# Reshaping a nanobody against a bacterial VOC domain protein

The starting design is a 112-residue nanobody, modelled against a largely hydrophobic patch of a bacterial VOC domain-containing protein.

Target: MQIRHVIIKVDDQDKALAFYTSVLGFRKSQDRPGRVRWLTVASPRGPKGVELVLESNAHAPARASQKALYDAVFPAAILSTKDIAAEYQRLKGLGVKFRGKPKKMGSSTFVFFDDTCGNYIVLLQSEP

Starting nanobody: EVQLVESGGGLVQAGGSLRLSCVASGITYSSPWMAWYRQPPGNERDWVATILGGSPEYADSVKGRFTVSRDNAKNTLYLQMNSLEPEDTATYYCWDVQRDIWGQGTLVTVSS

This is the structural model for those sequences.
Amino acid sequence: MQIRHVIIKVDDQDKALAFYTSVLGFRKSQDRPGRVRWLTVASPRGPKGVELVLESNAHAPARASQKALYDAVFPAAILSTKDIAAEYQRLKGLGVKFRGKPKKMGSSTFVFFDDTCGNYIVLLQSEP
Amino acid sequence: EVQLVESGGGLVQAGGSLRLSCVASGITYSSPWMAWYRQPPGNERDWVATILGGSPEYADSVKGRFTVSRDNAKNTLYLQMNSLEPEDTATYYCWDVQRDIWGQGTLVTVSS
């Protein structure tokens, strides 16, 4: 078996698509309209064949679960970069809200940001 | 209000051992992401160890001598320090990474 699709709950799929593509730099991969919209994004930096599903939190259990995790500052995902200082400055310039500045922890540096879709995300750099 | 309180510091001779504890109070859930840092006299805080869930990582300077562990039922993070060296002298802090909260620190002094 392989990891192909990882689900992130979002409150508004159009807003999520705009954020994950125009702000984070992902590309839209699949978009199947309908009552249950199938919307995925992928990183141009890989890995190949892995996509994030931007899934609506329209169901009450999904909304309640997402809110509880958000309020408790549990990240919905950890996204890696090779240059966290550059990404932090770029994203901050685009209005992304961070929980403080990037913090070094051994060979890794990380920071939390708000994806505007009901989630906190960790931006992580592992040193080469 | 969430608070972290470190304990278990003190004076120990080189080659000795200490176990530090960090107790979290006022929490409704245990943070899966916790860390130990230390601040040597006159220096900045240095990373010592991290635990994410049950997966520990260590600074090279302490690897093999220090062990981080946790007891979620007691909301307590531990740092077992063995084979202590004078260079390990510092104030040791625990850090709740998710909440961005630090404890007040516990002083460890290692004498030769």

Numbering is sequential along each chain. The binder's CDR1 lies against the target's Phe74 loop and neighbouring strands, CDR2 and the framework meet target Met105, and CDR3 reaches target Val73, Lys103 and Phe110. All structures and binding effects here are computed estimates that await experimental confirmation. Each trial is compared with the baseline, the best design so far.

## Trp33 to Tyr and Asp100 to Glu

Binder Trp33 rests against target Met105, Phe110, Phe112 and Val122, while binder Asp100 forms a salt bridge with target Lys103. With Tyr and Glu swapped in, does the binder hold on any differently?

Yes, it is predicted to lose hold, and its position becomes uncertain. The smaller ring or the longer acid could be responsible.

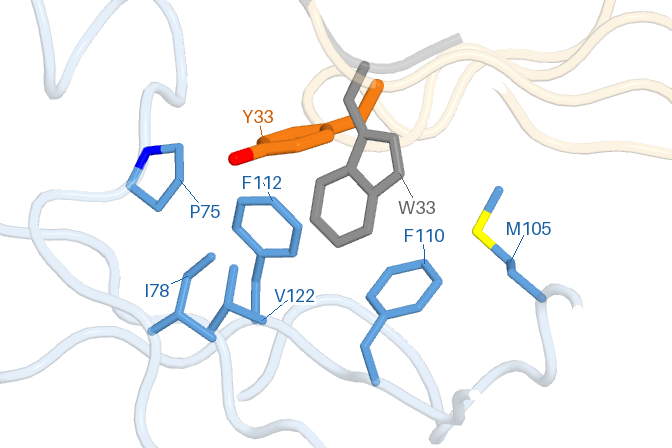
Trp33 to Tyr near target Met105, Phe110 and Phe112, with the old side chain gray, the new orange and the target blue. The close-ups each come from a single predicted structure, whose polar contacts are dashed; the text follows the consensus of the predictions, so the two can differ.

## Ser30 to Pro and Thr50 to Ala

Binder Ser30 in CDR1 has no stable contact, and Thr50 in CDR2 leans on target Met105. How would binding shift with Pro and Ala here?

It is predicted to strengthen, and both substitutions enter the baseline. Pro30 grazes target Phe74 and Ala50 only skims Met105, but binder Leu52 and Trp95 now meet that methionine. Two hydrogen bonds to the target backbone disappear. Proline may stiffen the loop or alanine may make room, though neither is tested alone.

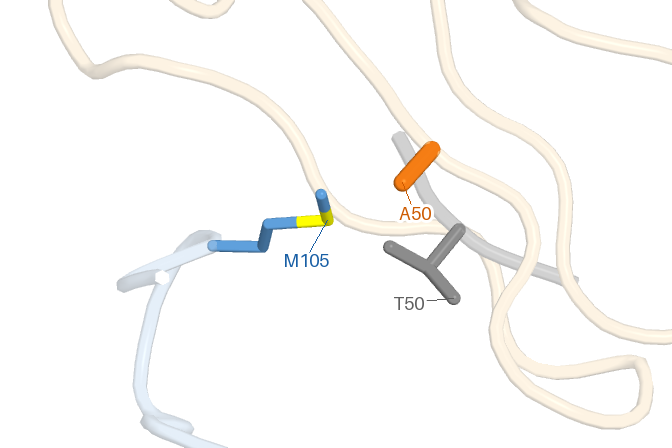
Thr50 to Ala beside target Met105.

## Glu57 to Lys

Binder Glu57 in CDR2 brushes target Met105, Gly106 and Ser107. Does reversing its charge reduce the hold?

No, the predicted hold is about the same, so the baseline stays. Lysine makes no lasting contact, suggesting that these light touches contribute little here.

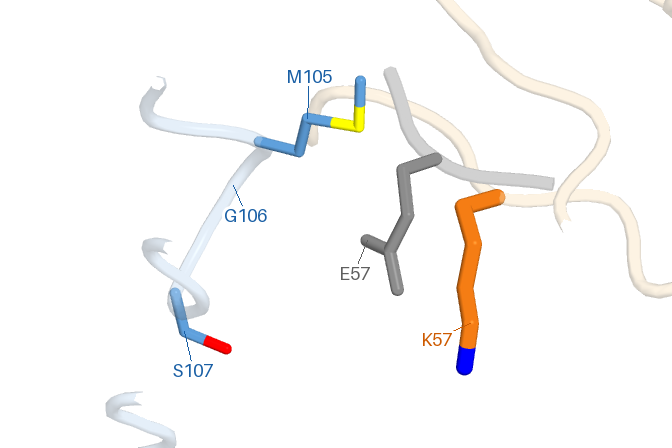
Glu57 to Lys near target Met105, Gly106 and Ser107.

## Trp33 to Leu

Binder Trp33 now covers target Phe110, Phe112 and Val122. Is leucine likely to be harmful?

Yes, predicted binding falls sharply, with no reliable placement. Leucine is hydrophobic too, but probably cannot cover this surface as the broad indole ring does.

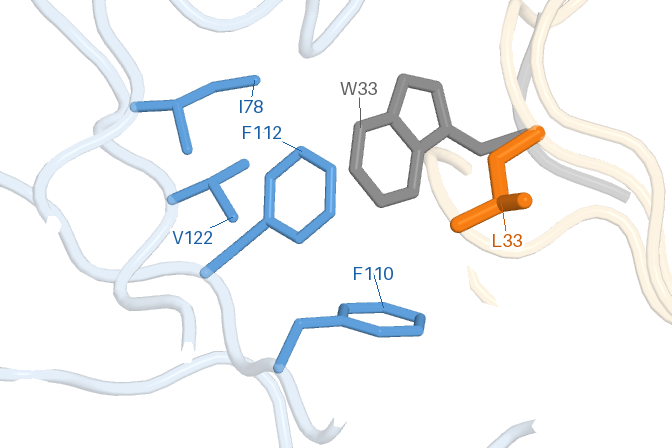
Trp33 to Leu, laid onto the earlier pose, near target Ile78, Phe110, Phe112 and Val122.

## Tyr58 to His

Binder Tyr58 in CDR2 only grazes target Gly106. Is binding better with histidine, or not?

Not better: the prediction is essentially unchanged, and tyrosine stays. Histidine has no persistent contact, as suits a peripheral position.

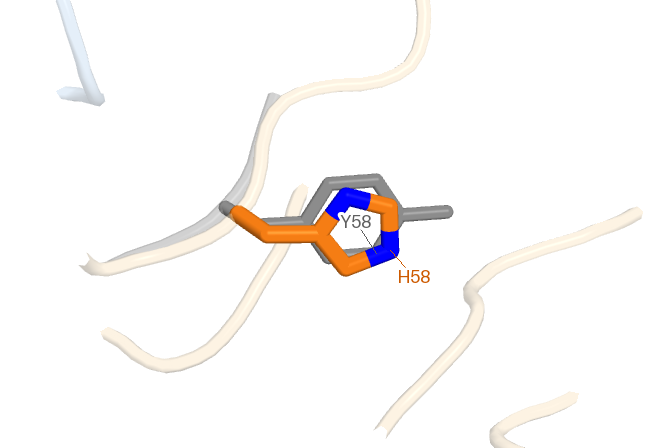
Tyr58 to His, with no target residue close enough to be drawn.

## Tyr29 to Phe

Binder Tyr29 in CDR1 lies against target Ala72 and Phe74. How does removing its hydroxyl alter recognition?

Predicted recognition is about the same, and the baseline stands. Phenylalanine keeps both contacts, so the hydroxyl appears dispensable.

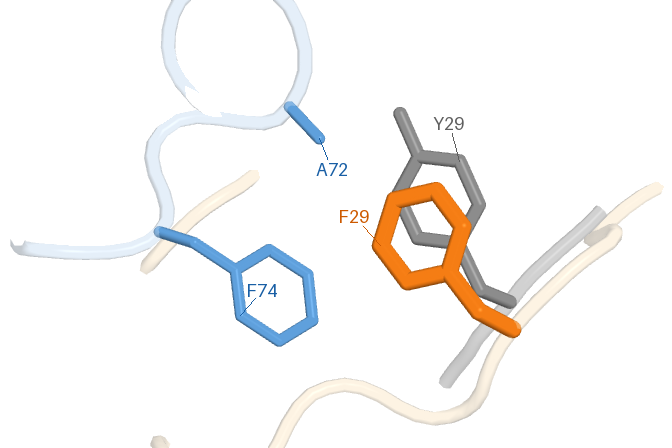
Tyr29 to Phe beside target Ala72 and Phe74.

## Tyr29 to Asn and Arg99 to Asp

Binder Tyr29 still meets target Ala72 and Phe74, while binder Arg99 in CDR3 brushes the target's own Arg99. If we swap in Asn and Asp, does the hold change?

Yes, the modelled hold weakens and the pose is unresolved. An acid might seem suited to the target's arginine, but any benefit could be masked by losing the ring at 29.

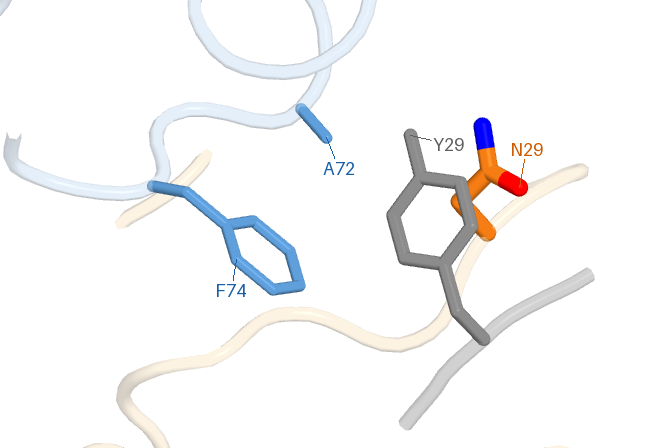
Tyr29 to Asn beside target Ala72 and Phe74.

## Arg99 to Tyr

This time binder Arg99, with its slight touch on target Arg99, changes alone. How would binding shift with tyrosine?

It is predicted to weaken, without a dependable pose. So light a contact does not explain the loss, though a rigid ring may fit poorly here.

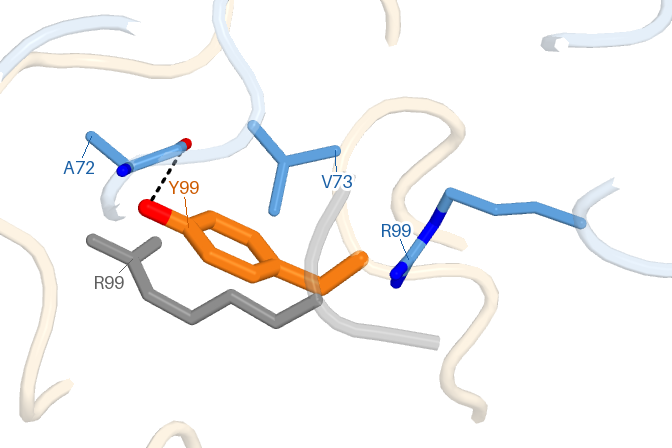
Arg99 to Tyr near target Ala72, Val73 and Arg99.

## Trp33 to Met and Arg99 to Glu

Binder Trp33 spans target Phe110, Phe112 and Val122, and binder Arg99 skims target Arg99. Do Met and Glu reduce the hold?

Yes, the predicted hold is greatly reduced, and no clear pose emerges. Losing the indole is a plausible cause, given the leucine result, but glutamate may contribute.

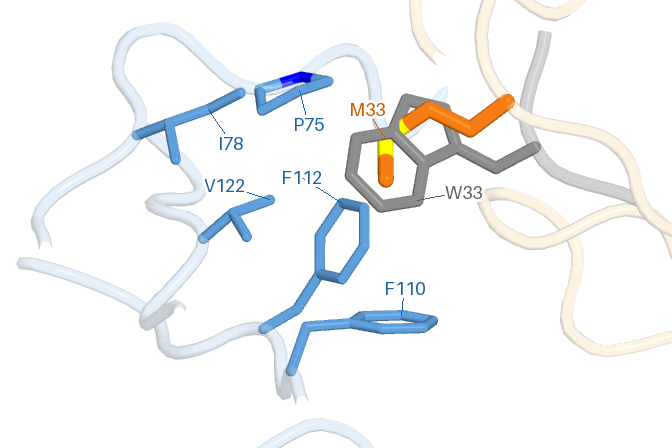
Trp33 to Met near target Phe110, Phe112 and Val122.

## Tyr29 to Met and Gln98 to Glu

Binder Tyr29 contacts target Ala72 and Phe74. Binder Gln98 in CDR3 hydrogen-bonds to the backbone of target Ala72 and Val73, and through its own backbone to target Arg99. Are Met and Glu likely to be harmful?

Yes, the prediction is much worse and the placement uncertain. Glutamate lacks the amide that can donate hydrogen bonds to backbone carbonyls, although the lost aromatic ring could also matter.

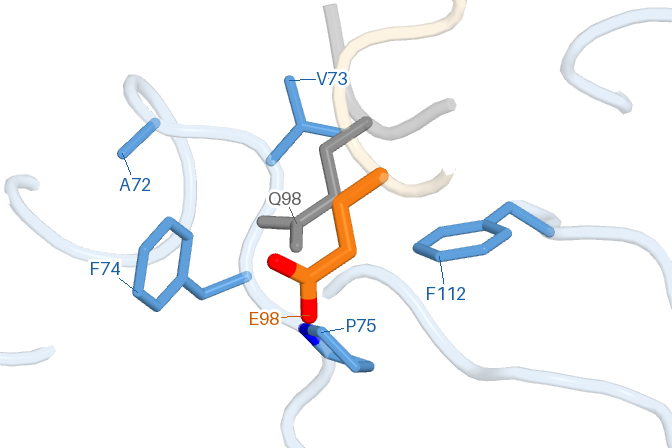
Gln98 to Glu near target Ala72, Val73 and Phe74.

## Val97 to Trp

Binder Val97 in CDR3 sits against target Phe110. Is binding better with tryptophan, or not?

It is predicted to be far worse, with no trustworthy pose. The large ring probably crowds a space that fits valine.

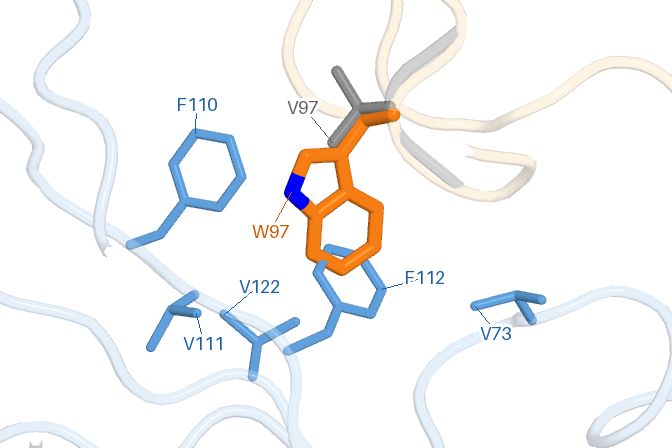
Val97 to Trp, laid onto the earlier pose, near target Val73, Phe110 and Phe112.

## Arg99 to Leu

We return to binder Arg99 and its glancing contact with target Arg99. How does leucine alter recognition?

Predicted recognition improves, and Leu99 joins the baseline. It lightly touches target Ala72 and Arg99, while binder Tyr29 loses Ala72. Removing repulsion between arginines may help, but tyrosine removes that charge too and fares worse, so leucine's size or shape probably matters.

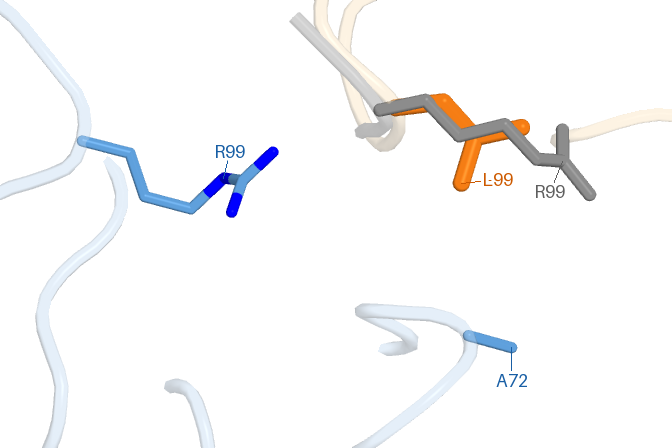
Arg99 to Leu near target Ala72 and Arg99.

## Pro32 to Ile and Ser55 to Phe

Binder Pro32 in CDR1 rests on target Phe74, while Ser55 in CDR2 has no regular partner. With Ile and Phe swapped in, does the binder hold on differently?

Yes, it is predicted to hold far better, and both are carried forward. Ile32 still meets Phe74, and Phe55 makes no consistent contact. Isoleucine may fit the ring more snugly, but the contacts neither explain the gain nor show which substitution provides it.

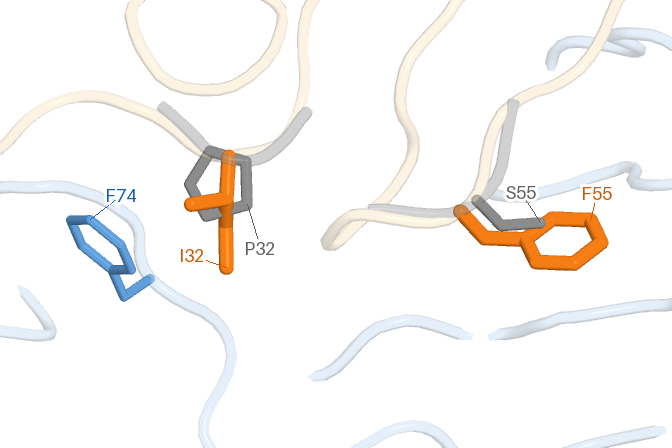
Pro32 to Ile and Ser55 to Phe, with target Phe74 drawn.

## Ser31 to Asp

Binder Ser31 in CDR1 grazes target Phe74. How would binding shift with aspartate?

It is predicted to weaken. The light contact persists, so the cost may come from placing a charge beside a hydrophobic ring.

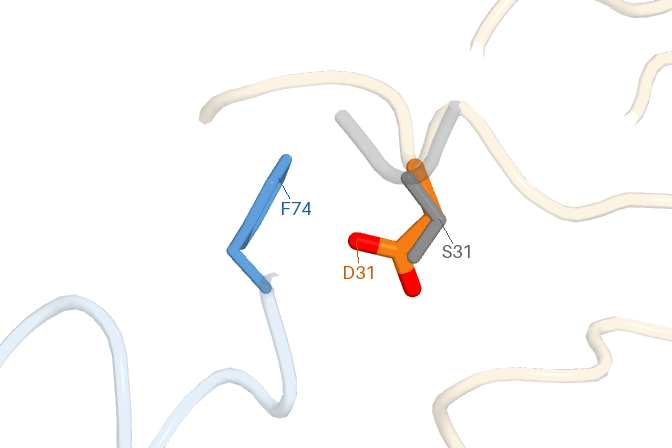
Ser31 to Asp beside target Phe74.

## Pro30 to Phe and Trp33 to Met

Binder Pro30 brushes target Phe74, and Trp33 now reaches target Pro75, Ile78, Phe110, Phe112 and Val122. Do Phe and Met reduce the hold?

Yes, the computed hold drops steeply. Phe30 merely skims Phe74, and Met33 keeps only the two phenylalanines. That shrunken coverage is a likely cause, although losing proline may add to it.

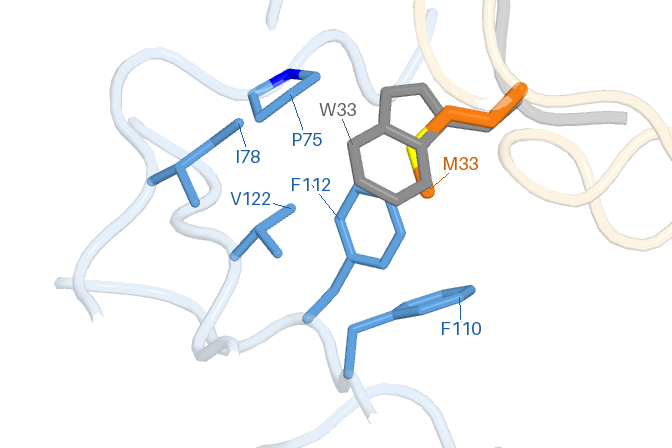
Trp33 to Met near target Pro75, Ile78, Phe110, Phe112 and Val122.

## Leu52 to Gly and Trp95 to Tyr

Binder Leu52 in CDR2 contacts target Met105 and Phe110, while Trp95 in CDR3 lies against target Lys103 and Met105. Are Gly and Tyr likely to be harmful?

Yes, predicted binding is far weaker. Gly52 loses both partners, and Tyr95 gains a hydrogen bond to Lys103 but leaves Met105. The new bond apparently cannot offset the lost hydrophobic contact.

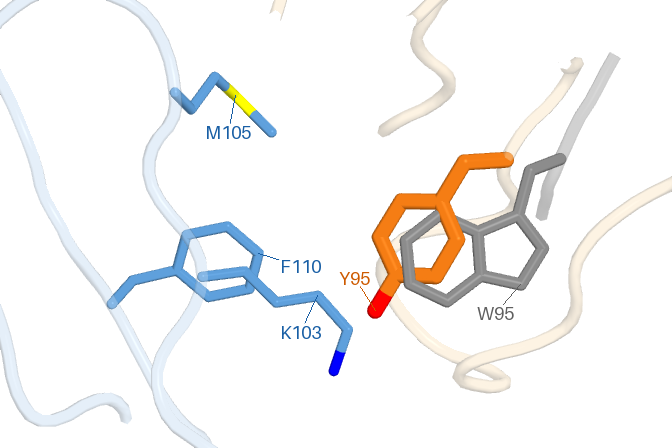
Trp95 to Tyr near target Lys103, Met105 and Phe110.

## Leu52 to Gly

Now only binder Leu52 changes, the residue bridging target Met105 and Phe110. Is binding better than the baseline, or not?

No, it is again predicted to be far worse, so glycine alone suffices for a large loss. Its contacts vanish, and binder Trp33 loses target Phe110 and Val122, suggesting that leucine also supports its neighbour's fit.

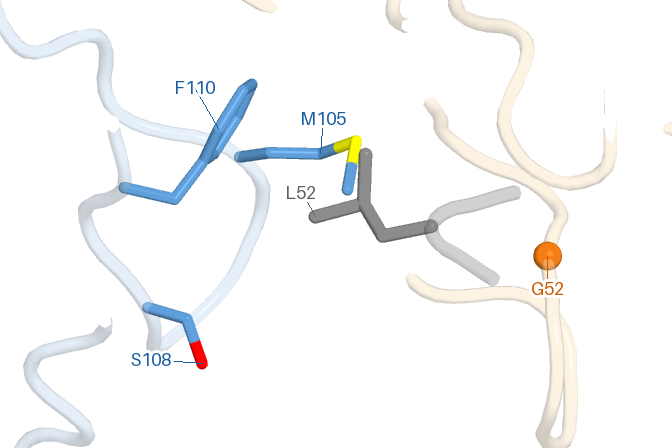
Leu52 to Gly near target Met105, Ser108 and Phe110.

## Ile32 to Val and Tyr58 to Leu

Binder Ile32 sits against target Phe74, and Tyr58 skims target Gly106. How do Val and Leu alter recognition?

Predicted recognition is about the same, and neither is adopted. Both contacts survive, so a slightly smaller branched side chain seems adequate at 32.

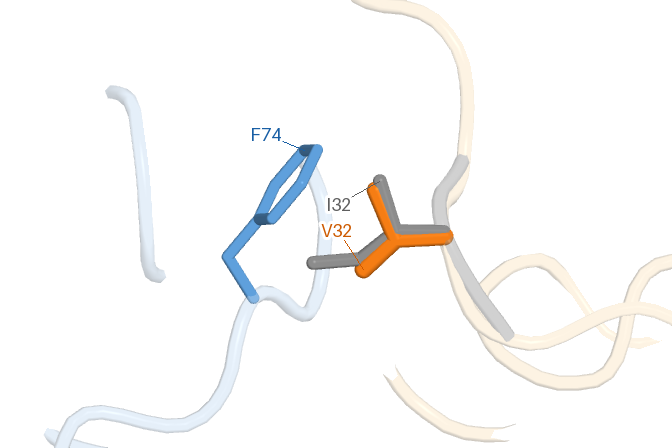
Ile32 to Val beside target Phe74.

## What this target wants from a binder

The best design carries Ser30 to Pro, Pro32 to Ile, Thr50 to Ala, Ser55 to Phe and Arg99 to Leu. Its modelled interface is confident, and it is predicted to bind far better than the start.

Final nanobody: EVQLVESGGGLVQAGGSLRLSCVASGITYPSIWMAWYRQPPGNERDWVAAILGGFPEYADSVKGRFTVSRDNAKNTLYLQMNSLEPEDTATYYCWDVQLDIWGQGTLVTVSS

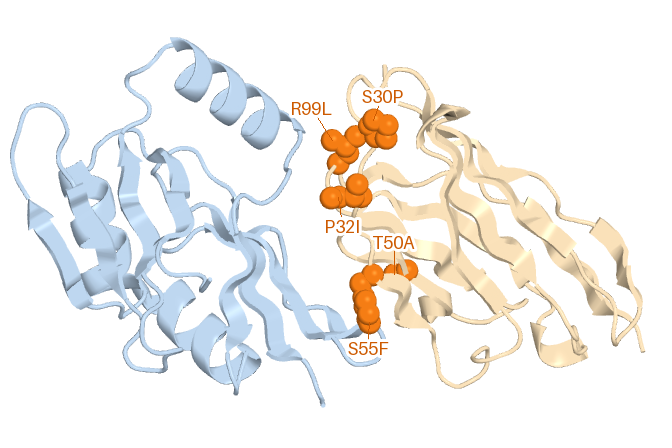
The final complex, with the target pale blue, the binder pale orange and the side chains that differ from the start as orange spheres.

The predictions favor a closely fitted hydrophobic surface. Binder Trp33 covers the target patch around Phe110 and Phe112, Leu52 bridges target Met105 and Phe110, and compact Val97 sits against Phe110. Binder Ala35, Tyr37, Trp47 and Trp95 further enclose that methionine. Target Phe74 suits an aromatic at binder position 29 and a branched hydrophobic residue at 32.

At the edges, the predictions favor leucine at binder position 99 and keeping Gln98 with its hydrogen bonds to the target backbone. Binder Glu57 ends up hydrogen-bonded to target Ser107 and Ser108, though lysine is tolerated there on an earlier baseline, and position 58 appears permissive. They argue against shrinking binder Trp33 or Leu52, putting a bulky ring at 97 or 99, and placing an acid at 31 beside target Phe74.